# Side-chain replacements in an Fv modelled against an LtfC/p132/Gp6 beta-sandwich protein

An arginine, set on a strand between an aspartate and a pair of phenylalanines, marked the site on the target, an LtfC/p132/Gp6 beta-sandwich domain-containing protein. The starting antibody Fv met this strand and the target's N-terminus with its heavy chain (HC), while its light chain (LC) touched nearby loops. All structures and outcomes were computed from models, and none came from an assay.

Target sequence: MIEPGRYDITIYQGGTFKLDLQYKDSSSNPVNMTGYVVTAKLFSRKGDTLLATFTNTFTAQSDGKFQLSLTPAQTSAITEQGQYDVLIQEPGGDRFFLLQGNAFLDIGLSSQ

Starting Fv: VH: EVQLQQSGAELVKAGASVKLSCPASGLSVRGSNNHWVKQRPEQGLEWIGRIEMYFGDTKFDPKFQGKATITADTSSNTAYLQLSSLTSEDTAVYYCARRDVLGTTYWGQGTTLTVSS VL: DIQMTQSSSSFSVSLGDRVTITCKATEDISGHLAWYQQKPGSAPRLLISGASNLQTGVPSRFSGSGSGKDYTLSITSLQTEDVATYYCQQYYKVPFTFGGGTKLEIK

Co-folded model of the target and the binder:
């Protein structure tokens, strides 16, 4: 079954979240992401409430490398665990879900 | 494995409409885009349009605006191509192709449409 | 619309030859170029995506190169099973146009 990759993440409330990714094709070649748009969103467990929108930063775009991040302010505002996905869009408009997974919330004591 | 099993050959009178189907198995609607391609006898390939299976948004070559309608049924993982006001110029083999997130394109076997006057 | 021009509509080739097929776009397509092989009675088969990324199961004698507007498919040591029609396609900007095709024939 060809489907979005499954990868569960843990968000530490009050901390910075960063996830470094590299997009590769079926032959493990890095994909040149010039002209691509990356959208990643965190939703409640039911999927009906937007909890946060990740910031995408291309770290080596022509080599398919990018980073999804949330600031401490954003993670501090997240009060429940949920689910997320990562949607990529090619310059020509074709869209693919690259990743999906659970987003666990860890409430850090030191950040309080 | 991924399989696209297109509907069978069609013989249709000019002026009528036809709806071709492309059920797929082995891949999720969440990360696939279904494309339709026309090939007239002894001719090259023409891109008709595509649908993003999960969101349902479509794009078409302007030449097929008003001729072609593309829809999807996510519960059956099936894309459809409807052609209206058929003429002899619509006689062709119609391929569906499904693109996945890993850059692979899967092709159906093609559906032959013959438009009789 | 981006038009795709293949330099020849046919080649007469011999087994073992190195064959080069060129494809030119009217606009920069940033490597968003696919090469397809089609044999009579069959659907197209994707050989190369991203201008140079060889697909799984495609023999290594096939290679692709190019950037901007100019792209090339190369076949080294041509085999009998390589007799087919070859199409380029850009997928950078809708409509996703194909080249006119290049038919290989054994002389």

Numbering is sequential along each chain rather than by an antibody scheme. Binder residues are labelled HC or LC, and unlabelled residues belong to the target. Each variant was made from, and compared with, the running best.

## HC G31S

HC Gly31, in CDR-H1, only grazed Phe96 and Phe97. Replacing it with serine improved predicted binding, and the variant became the running best. The serine lay against Glu3 and hydrogen-bonded to the Phe97 backbone, which HC Arg30 now also bonded through its own backbone. A small hydroxyl side chain probably helped fasten the loop to the strand.

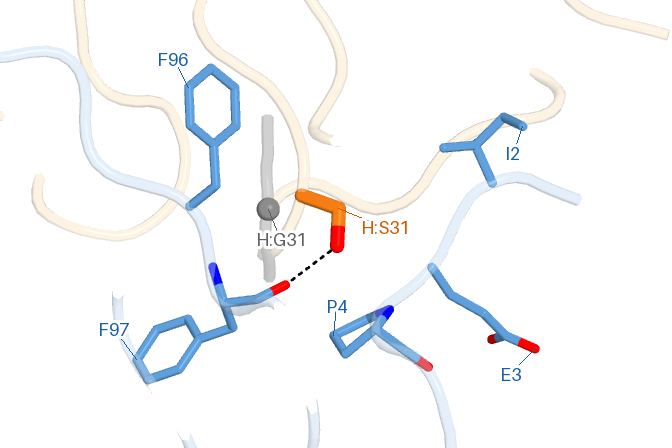
HC G31S near Glu3, Phe96 and Phe97, with the old side chain in gray, the new in orange and target residues in blue. In every panel, a dashed line is a polar contact in that particular model; the text follows the consensus of the predictions, so the two can differ.

## HC S32F

The adjacent HC Ser32 had marginal contact with Phe96. With phenylalanine there, the design ranked lower. The ring found no stable partner, and hydrogen bonds from HC Arg30 to Gln100 and HC Ser31 to Phe97 disappeared, suggesting that its bulk disturbed CDR-H1.

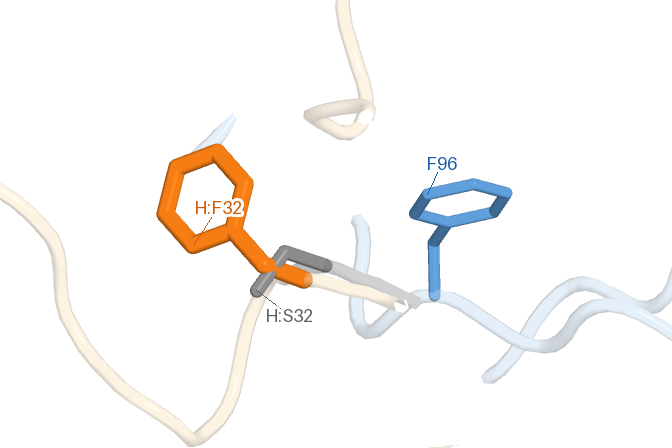
HC S32F beside Phe96.

## HC H35K and LC L54Y

HC His35 hydrogen-bonded to Asp94, and the backbone of LC Leu54, in CDR-L2, bonded to Ser27. Predicted binding was essentially unchanged by the two replacements, which were not kept. The lysine made no lasting contact, and the tyrosine only brushed Ser27 and Asn29. Neither original bond appeared indispensable.

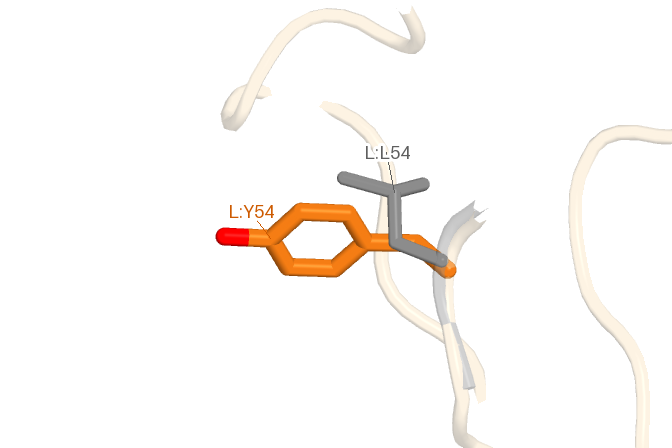
LC L54Y, with no target residue close enough to be drawn.

## HC S31G, HC V101P and LC Y92L

This variant removed HC Ser31 from Glu3 and Phe97. It also replaced HC Val101, which bonded to Tyr23 through its backbone and touched Phe96 and Leu98, and LC Tyr92, which rested on Pro91 and shared a backbone bond with Gly92. It was predicted to bind more weakly. The backbone bonds to Tyr23 and Gly92 survived, but the serine's contacts and the packing against Leu98 and Pro91 did not. Each loss may have contributed.

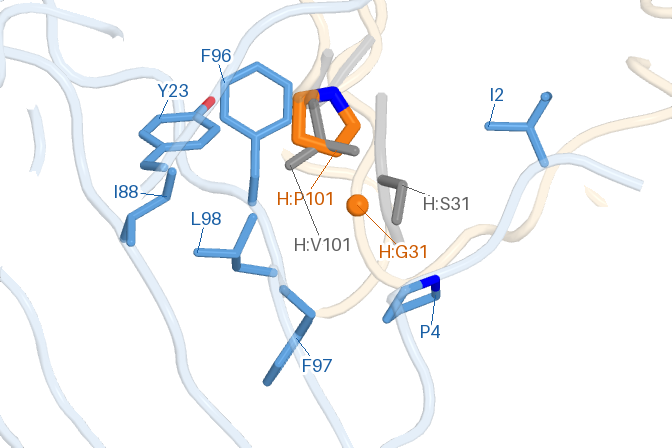
HC V101P and HC S31G near Tyr23, Phe96, Phe97 and Leu98.

## HC R50W, HC R99T and LC Y92G

HC Arg50, in CDR-H2, formed a salt bridge with Asp94 and contacted Gly92 and Gly93. HC Arg99, in CDR-H3, paired with Glu90 and Asp94, while LC Tyr92 covered Pro91. Replacing all three greatly reduced predicted binding. The complex could not be modelled reliably, so new contacts were unknown. Withdrawing both positive charges from this acidic patch was a plausible cause.

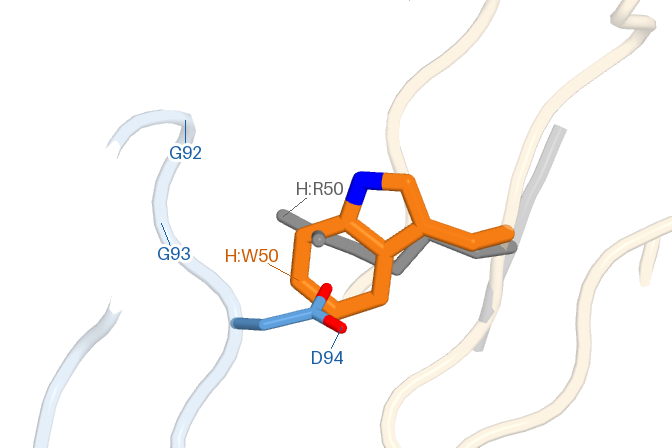
HC R50W near Gly92, Gly93 and Asp94.

## HC G26D, HC N33L and HC R99N

HC Gly26 shared a backbone hydrogen bond with Ile2. HC Asn33 bonded to the Arg95 backbone and touched Asp94 and Phe96, and HC Arg99 bridged Glu90 and Asp94. The triple variant ranked far lower, and its placement on the target was uncertain. Leucine lacks asparagine's hydrogen-bonding amide and asparagine lacks arginine's charge, but the separate effects were unresolved.

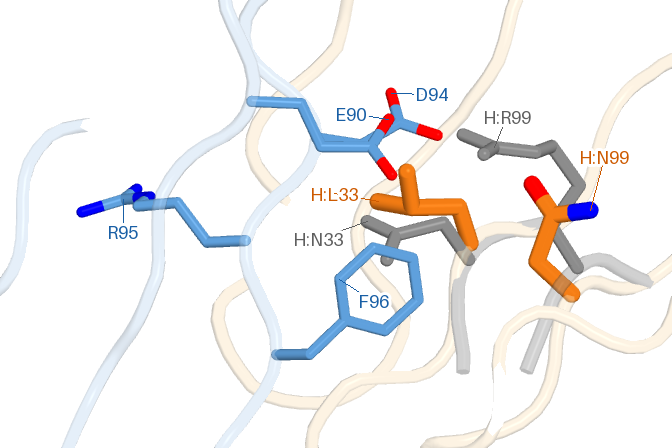
HC N33L and HC R99N, superimposed on the earlier design's pose, near Glu90, Asp94, Arg95 and Phe96.

## HC H35N, HC E52H and HC F55Y

Here the replaced residues were HC His35, bonded to Asp94; HC Glu52, salt-bridged to Arg95; and HC Phe55, lying against Leu87, Arg95 and Phe97. Predicted binding was reduced. HC Asn35 made no stable contact, HC His52 touched Arg95 and bonded to its backbone without a salt bridge, and HC Tyr55 lost Leu87. Because losing the HC His35 bond had been tolerated earlier, the two CDR-H2 replacements seemed the likelier causes.

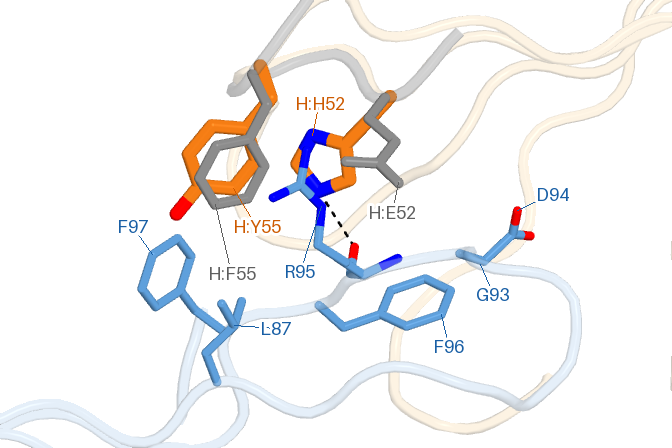
HC F55Y and HC E52H near Leu87, Arg95 and Phe97.

## HC R99M

The salt bridges from HC Arg99 to Glu90 and Asp94 were next removed by a single replacement. The methionine variant was predicted to bind more weakly. Its side chain only skimmed Phe96, and HC Asn33 and HC His35 also lost contact with Asp94. Methionine is long and flexible but neutral, so the position probably depended on charge.

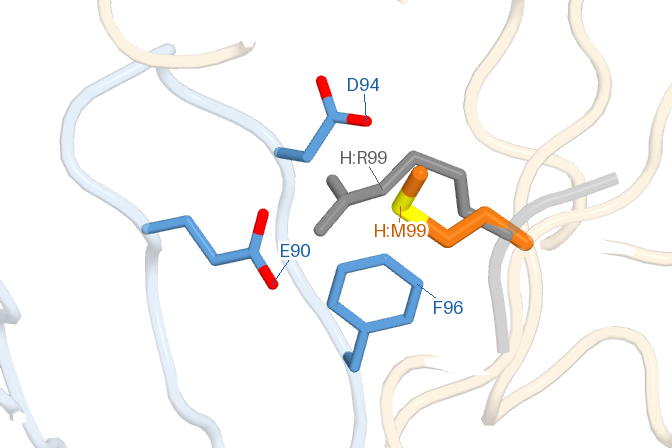
HC R99M near Glu90, Asp94 and Phe96.

## HC D57E and LC Y91R

HC Asp57 formed a salt bridge with Arg95, and LC Tyr91, in CDR-L3, made faint contact with Glu90 and Gly92. The pair of replacements ranked higher and was carried forward. The glutamate kept the bridge, while the arginine only grazed Gly92 and Asp94. Elsewhere, LC Ser30 gained a hydrogen bond to Asn32, LC His32 to the Thr34 backbone and HC Glu52 to the Arg95 backbone, although HC Arg99 lost its bridge to Asp94. Added positive charge near the acidic patch or a small shift in the fit may have helped, but neither replacement was tested alone.

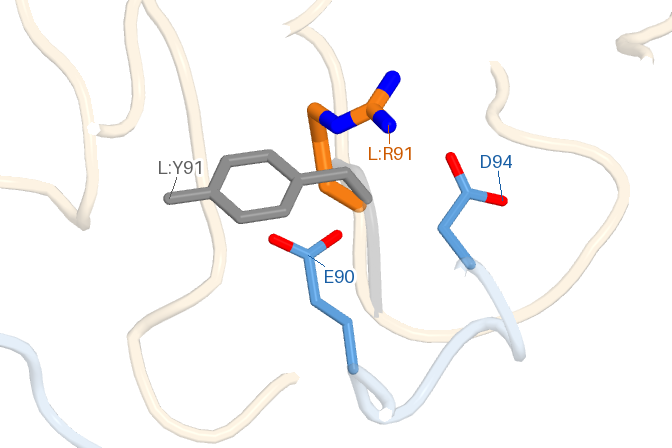
LC Y91R near Glu90 and Asp94.

## HC N33R, HC L102N and LC R91N

HC Asn33 bonded to the Arg95 backbone and touched Phe96. HC Leu102 rested on Ser26 and shared a backbone bond with it, and LC Arg91 lay loosely by Gly92 and Asp94. Predicted binding fell sharply when all three were replaced. HC Arg33 reached Glu90 but gave up the Arg95 bond, HC Asn102 touched Asp25 and Ser26 without the backbone bond, and LC Asn91 only brushed Pro91. HC Ser31 also lost its contacts with Glu3 and Phe97. The new salt bridge apparently could not offset these losses.

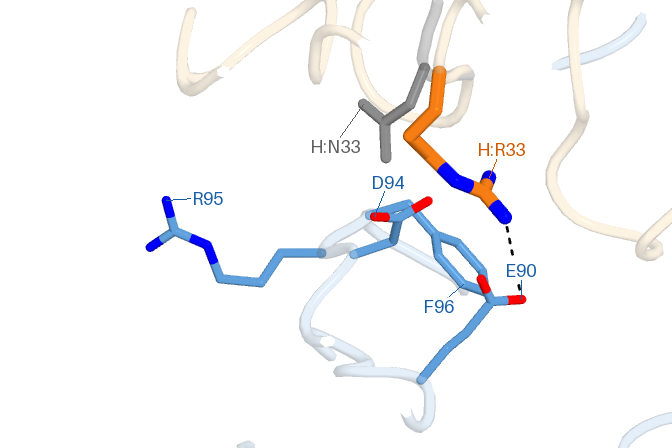
HC N33R near Glu90, Asp94, Arg95 and Phe96.

## HC L102E, LC S49K and LC F96S

Alongside HC Leu102 at Ser26, this variant changed the framework residue LC Ser49, marginally touching Asp25, and LC Phe96, which covered Gly92. It was predicted to bind much more weakly. The glutamate hydrogen-bonded to Ser26 and the lysine paired with Asp25, but the serine made no stable contact, and HC Glu52 lost its bridge to Arg95. Placing an acid against Asp25 may have been costly, as may removing an aromatic ring where HC and LC usually meet.

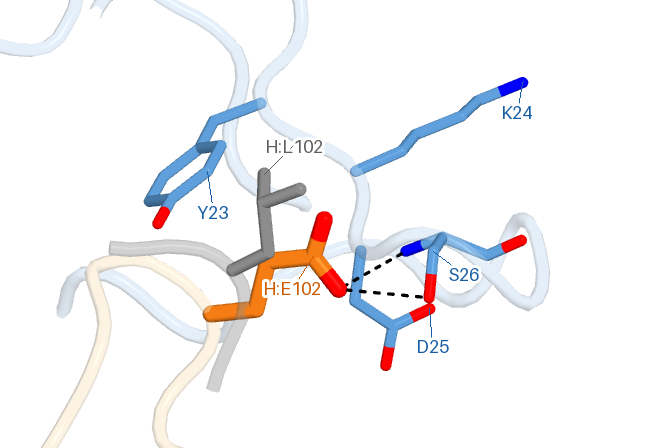
HC L102E near Tyr23, Lys24, Asp25 and Ser26.

## HC S32G, HC Y106E and LC H32R

HC Ser32 and HC Tyr106 lightly touched Phe96 and Ile2, respectively. LC His32, in CDR-L1, bonded to the Thr34 backbone and lay against Tyr36 and Pro91. The combination ranked lower. Neither new HC residue held a contact, and the arginine kept Pro91 but exchanged Thr34 and Tyr36 for a salt bridge with Glu90. That trade may have been unfavorable, although HC Ser31 also lost its hold on Glu3 and Phe97.

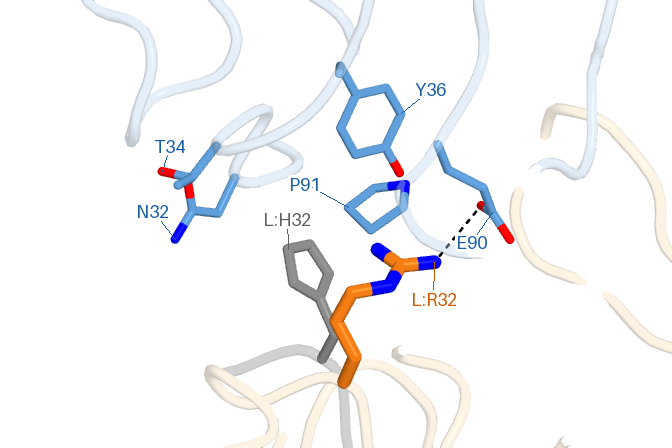
LC H32R near Thr34, Tyr36, Glu90 and Pro91.

## HC R30W, HC S31M and HC E52D

HC Arg30 paired with Asp85, touched Pro4 and Phe97, and bonded to the Phe97 backbone, as did HC Ser31. HC Glu52 engaged both the side chain and backbone of Arg95. These replacements reduced predicted binding. The tryptophan only grazed Phe97, the methionine lay along Ile2, Glu3 and Pro4, and the aspartate retained just the salt bridge. Backbone bonds from HC Gly26 and HC Ser28 to Ile2 vanished, suggesting that the larger hydrophobic residues displaced CDR-H1.

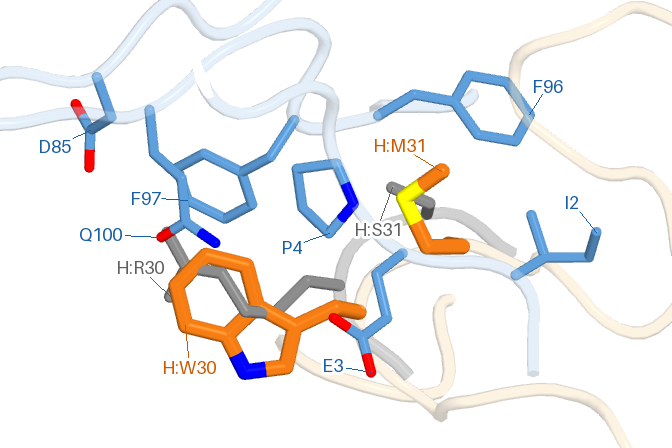
HC S31M and HC R30W near Ile2, Glu3, Pro4, Asp85 and Phe97.

## HC S31G and LC H32F

HC Ser31, the partner of Glu3 and Phe97, was reverted while LC His32 was replaced at its site by Thr34, Tyr36 and Pro91. The result ranked below the running best. Phenylalanine preserved the ring packing but could not bond to Thr34, and glycine gave up the serine's contacts. Given the earlier gain from HC G31S, the reversion could have accounted for the decline by itself.

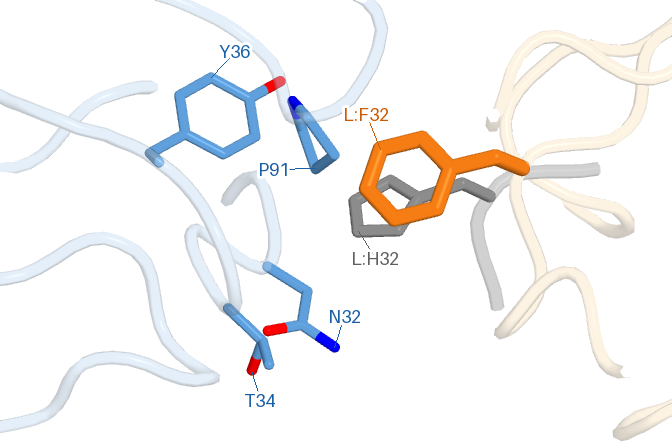
LC H32F near Asn32, Thr34, Tyr36 and Pro91.

## HC R30N

HC Arg30, which spanned Pro4, Phe97 and Asp85, was then replaced alone. Asparagine gave weaker predicted binding. It made only glancing contact with Pro4, Phe96 and Phe97, and both the Asp85 bridge and the HC Ser31 bond to Phe97 were lost. Arginine's reach and charge both seemed to matter.

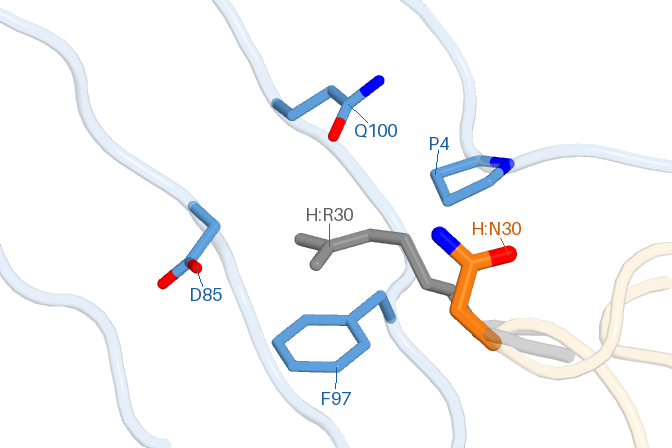
HC R30N near Pro4, Asp85, Phe97 and Gln100.

## HC Y54F, HC G103R and HC T104S

HC Tyr54 rested on Phe97, HC Gly103 had no stable target contact, and HC Thr104 hydrogen-bonded to Ser26. This variant was predicted to bind more tightly and became the running best. The phenylalanine and serine preserved their predecessors' contacts, while the arginine extended along Tyr23, Asp25 and Val31 and formed a salt bridge with Glu90. HC Arg99 also regained Asp94. Filling unused space with a long, positive side chain was the likeliest explanation, though it was not isolated.

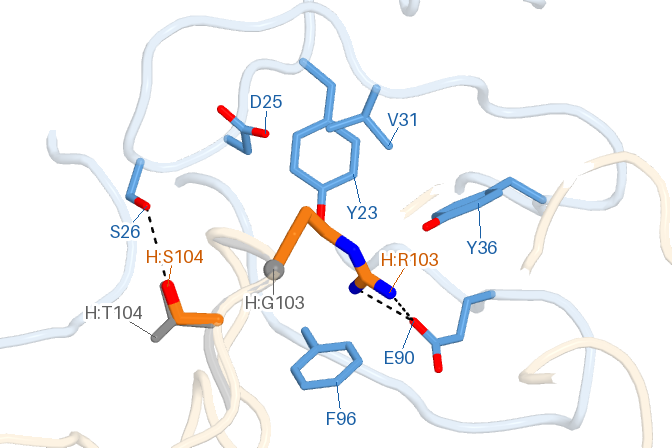
HC G103R and HC T104S near Tyr23, Asp25, Ser26, Val31 and Glu90.

## HC L102R

HC Leu102 still lay against Ser26 and shared a backbone bond with it. Arginine left predicted binding about the same and was not adopted. Both interactions persisted, so leucine itself did not appear to be required.

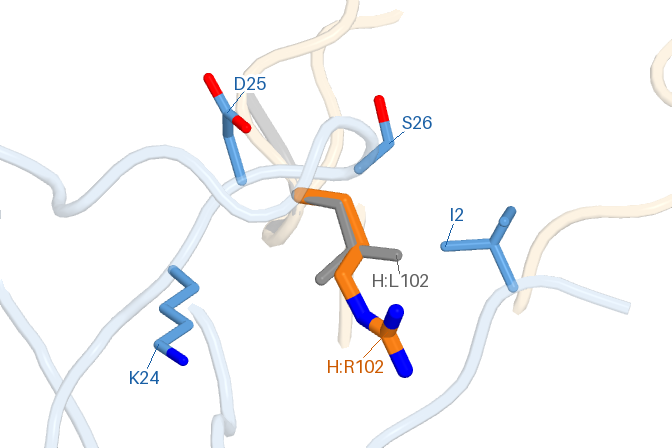
HC L102R near Lys24, Asp25 and Ser26.

## LC G31N

LC Gly31, in CDR-L1, held no lasting contact with the target. The asparagine variant ranked level with the running best and was not retained. The new side chain also found no partner, and the few contact changes elsewhere had no evident net effect.

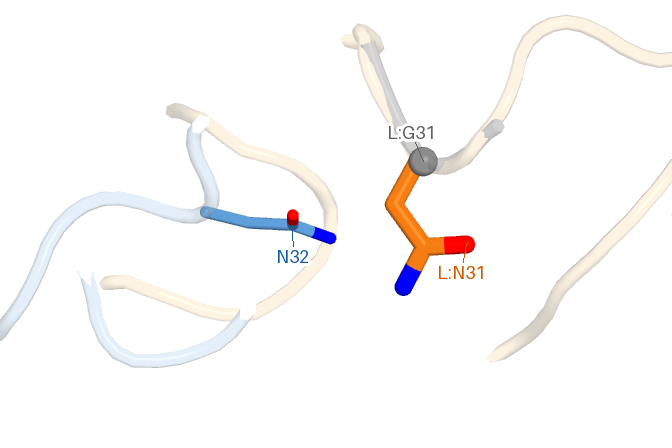
LC G31N near Asn32.

## The best design and what the predictions favored

The best design carried HC G31S, HC Y54F, HC D57E, HC G103R, HC T104S and LC Y91R. It ranked far higher than the start, and its interface was modelled with confidence.

Final Fv: VH: EVQLQQSGAELVKAGASVKLSCPASGLSVRSSNNHWVKQRPEQGLEWIGRIEMFFGETKFDPKFQGKATITADTSSNTAYLQLSSLTSEDTAVYYCARRDVLRSTYWGQGTTLTVSS VL: DIQMTQSSSSFSVSLGDRVTITCKATEDISGHLAWYQQKPGSAPRLLISGASNLQTGVPSRFSGSGSGKDYTLSITSLQTEDVATYYCQQRYKVPFTFGGGTKLEIK

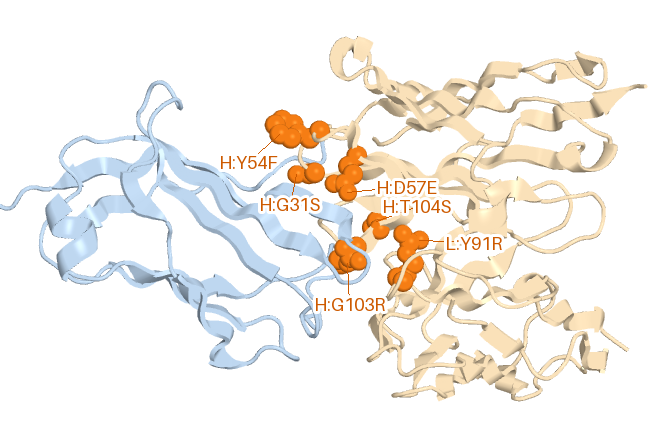
The whole final complex, with the target in pale blue, the binder in pale orange and side chains that differ from the start as orange spheres.

The predictions favored complementary charges around the strand from Asp94 to Phe97. Arginines at HC 50, 99 and 103 met the Glu90 and Asp94 patch, HC Arg30 reached Asp85, and glutamates at HC 52 and 57 paired with Arg95. Single replacements supported the arginines at HC 30 and 99 most directly.

Small polar side chains, HC Ser31 and HC Asn33, suited the strand's backbone, while CDR-H1 backbone bonds held Ile2. Nonpolar residues at HC 54, 55 and 101 covered Leu87, Phe96, Phe97 and Leu98, and rings at LC 32, 92 and 96 lay over Pro91 and Gly92, although these positions were changed only in combinations.

The predictions disfavored neutral replacements of the interface arginines, bulky hydrophobic residues at HC 30 to 32, and variants that gained a salt bridge while giving up established backbone hydrogen bonds or ring packing.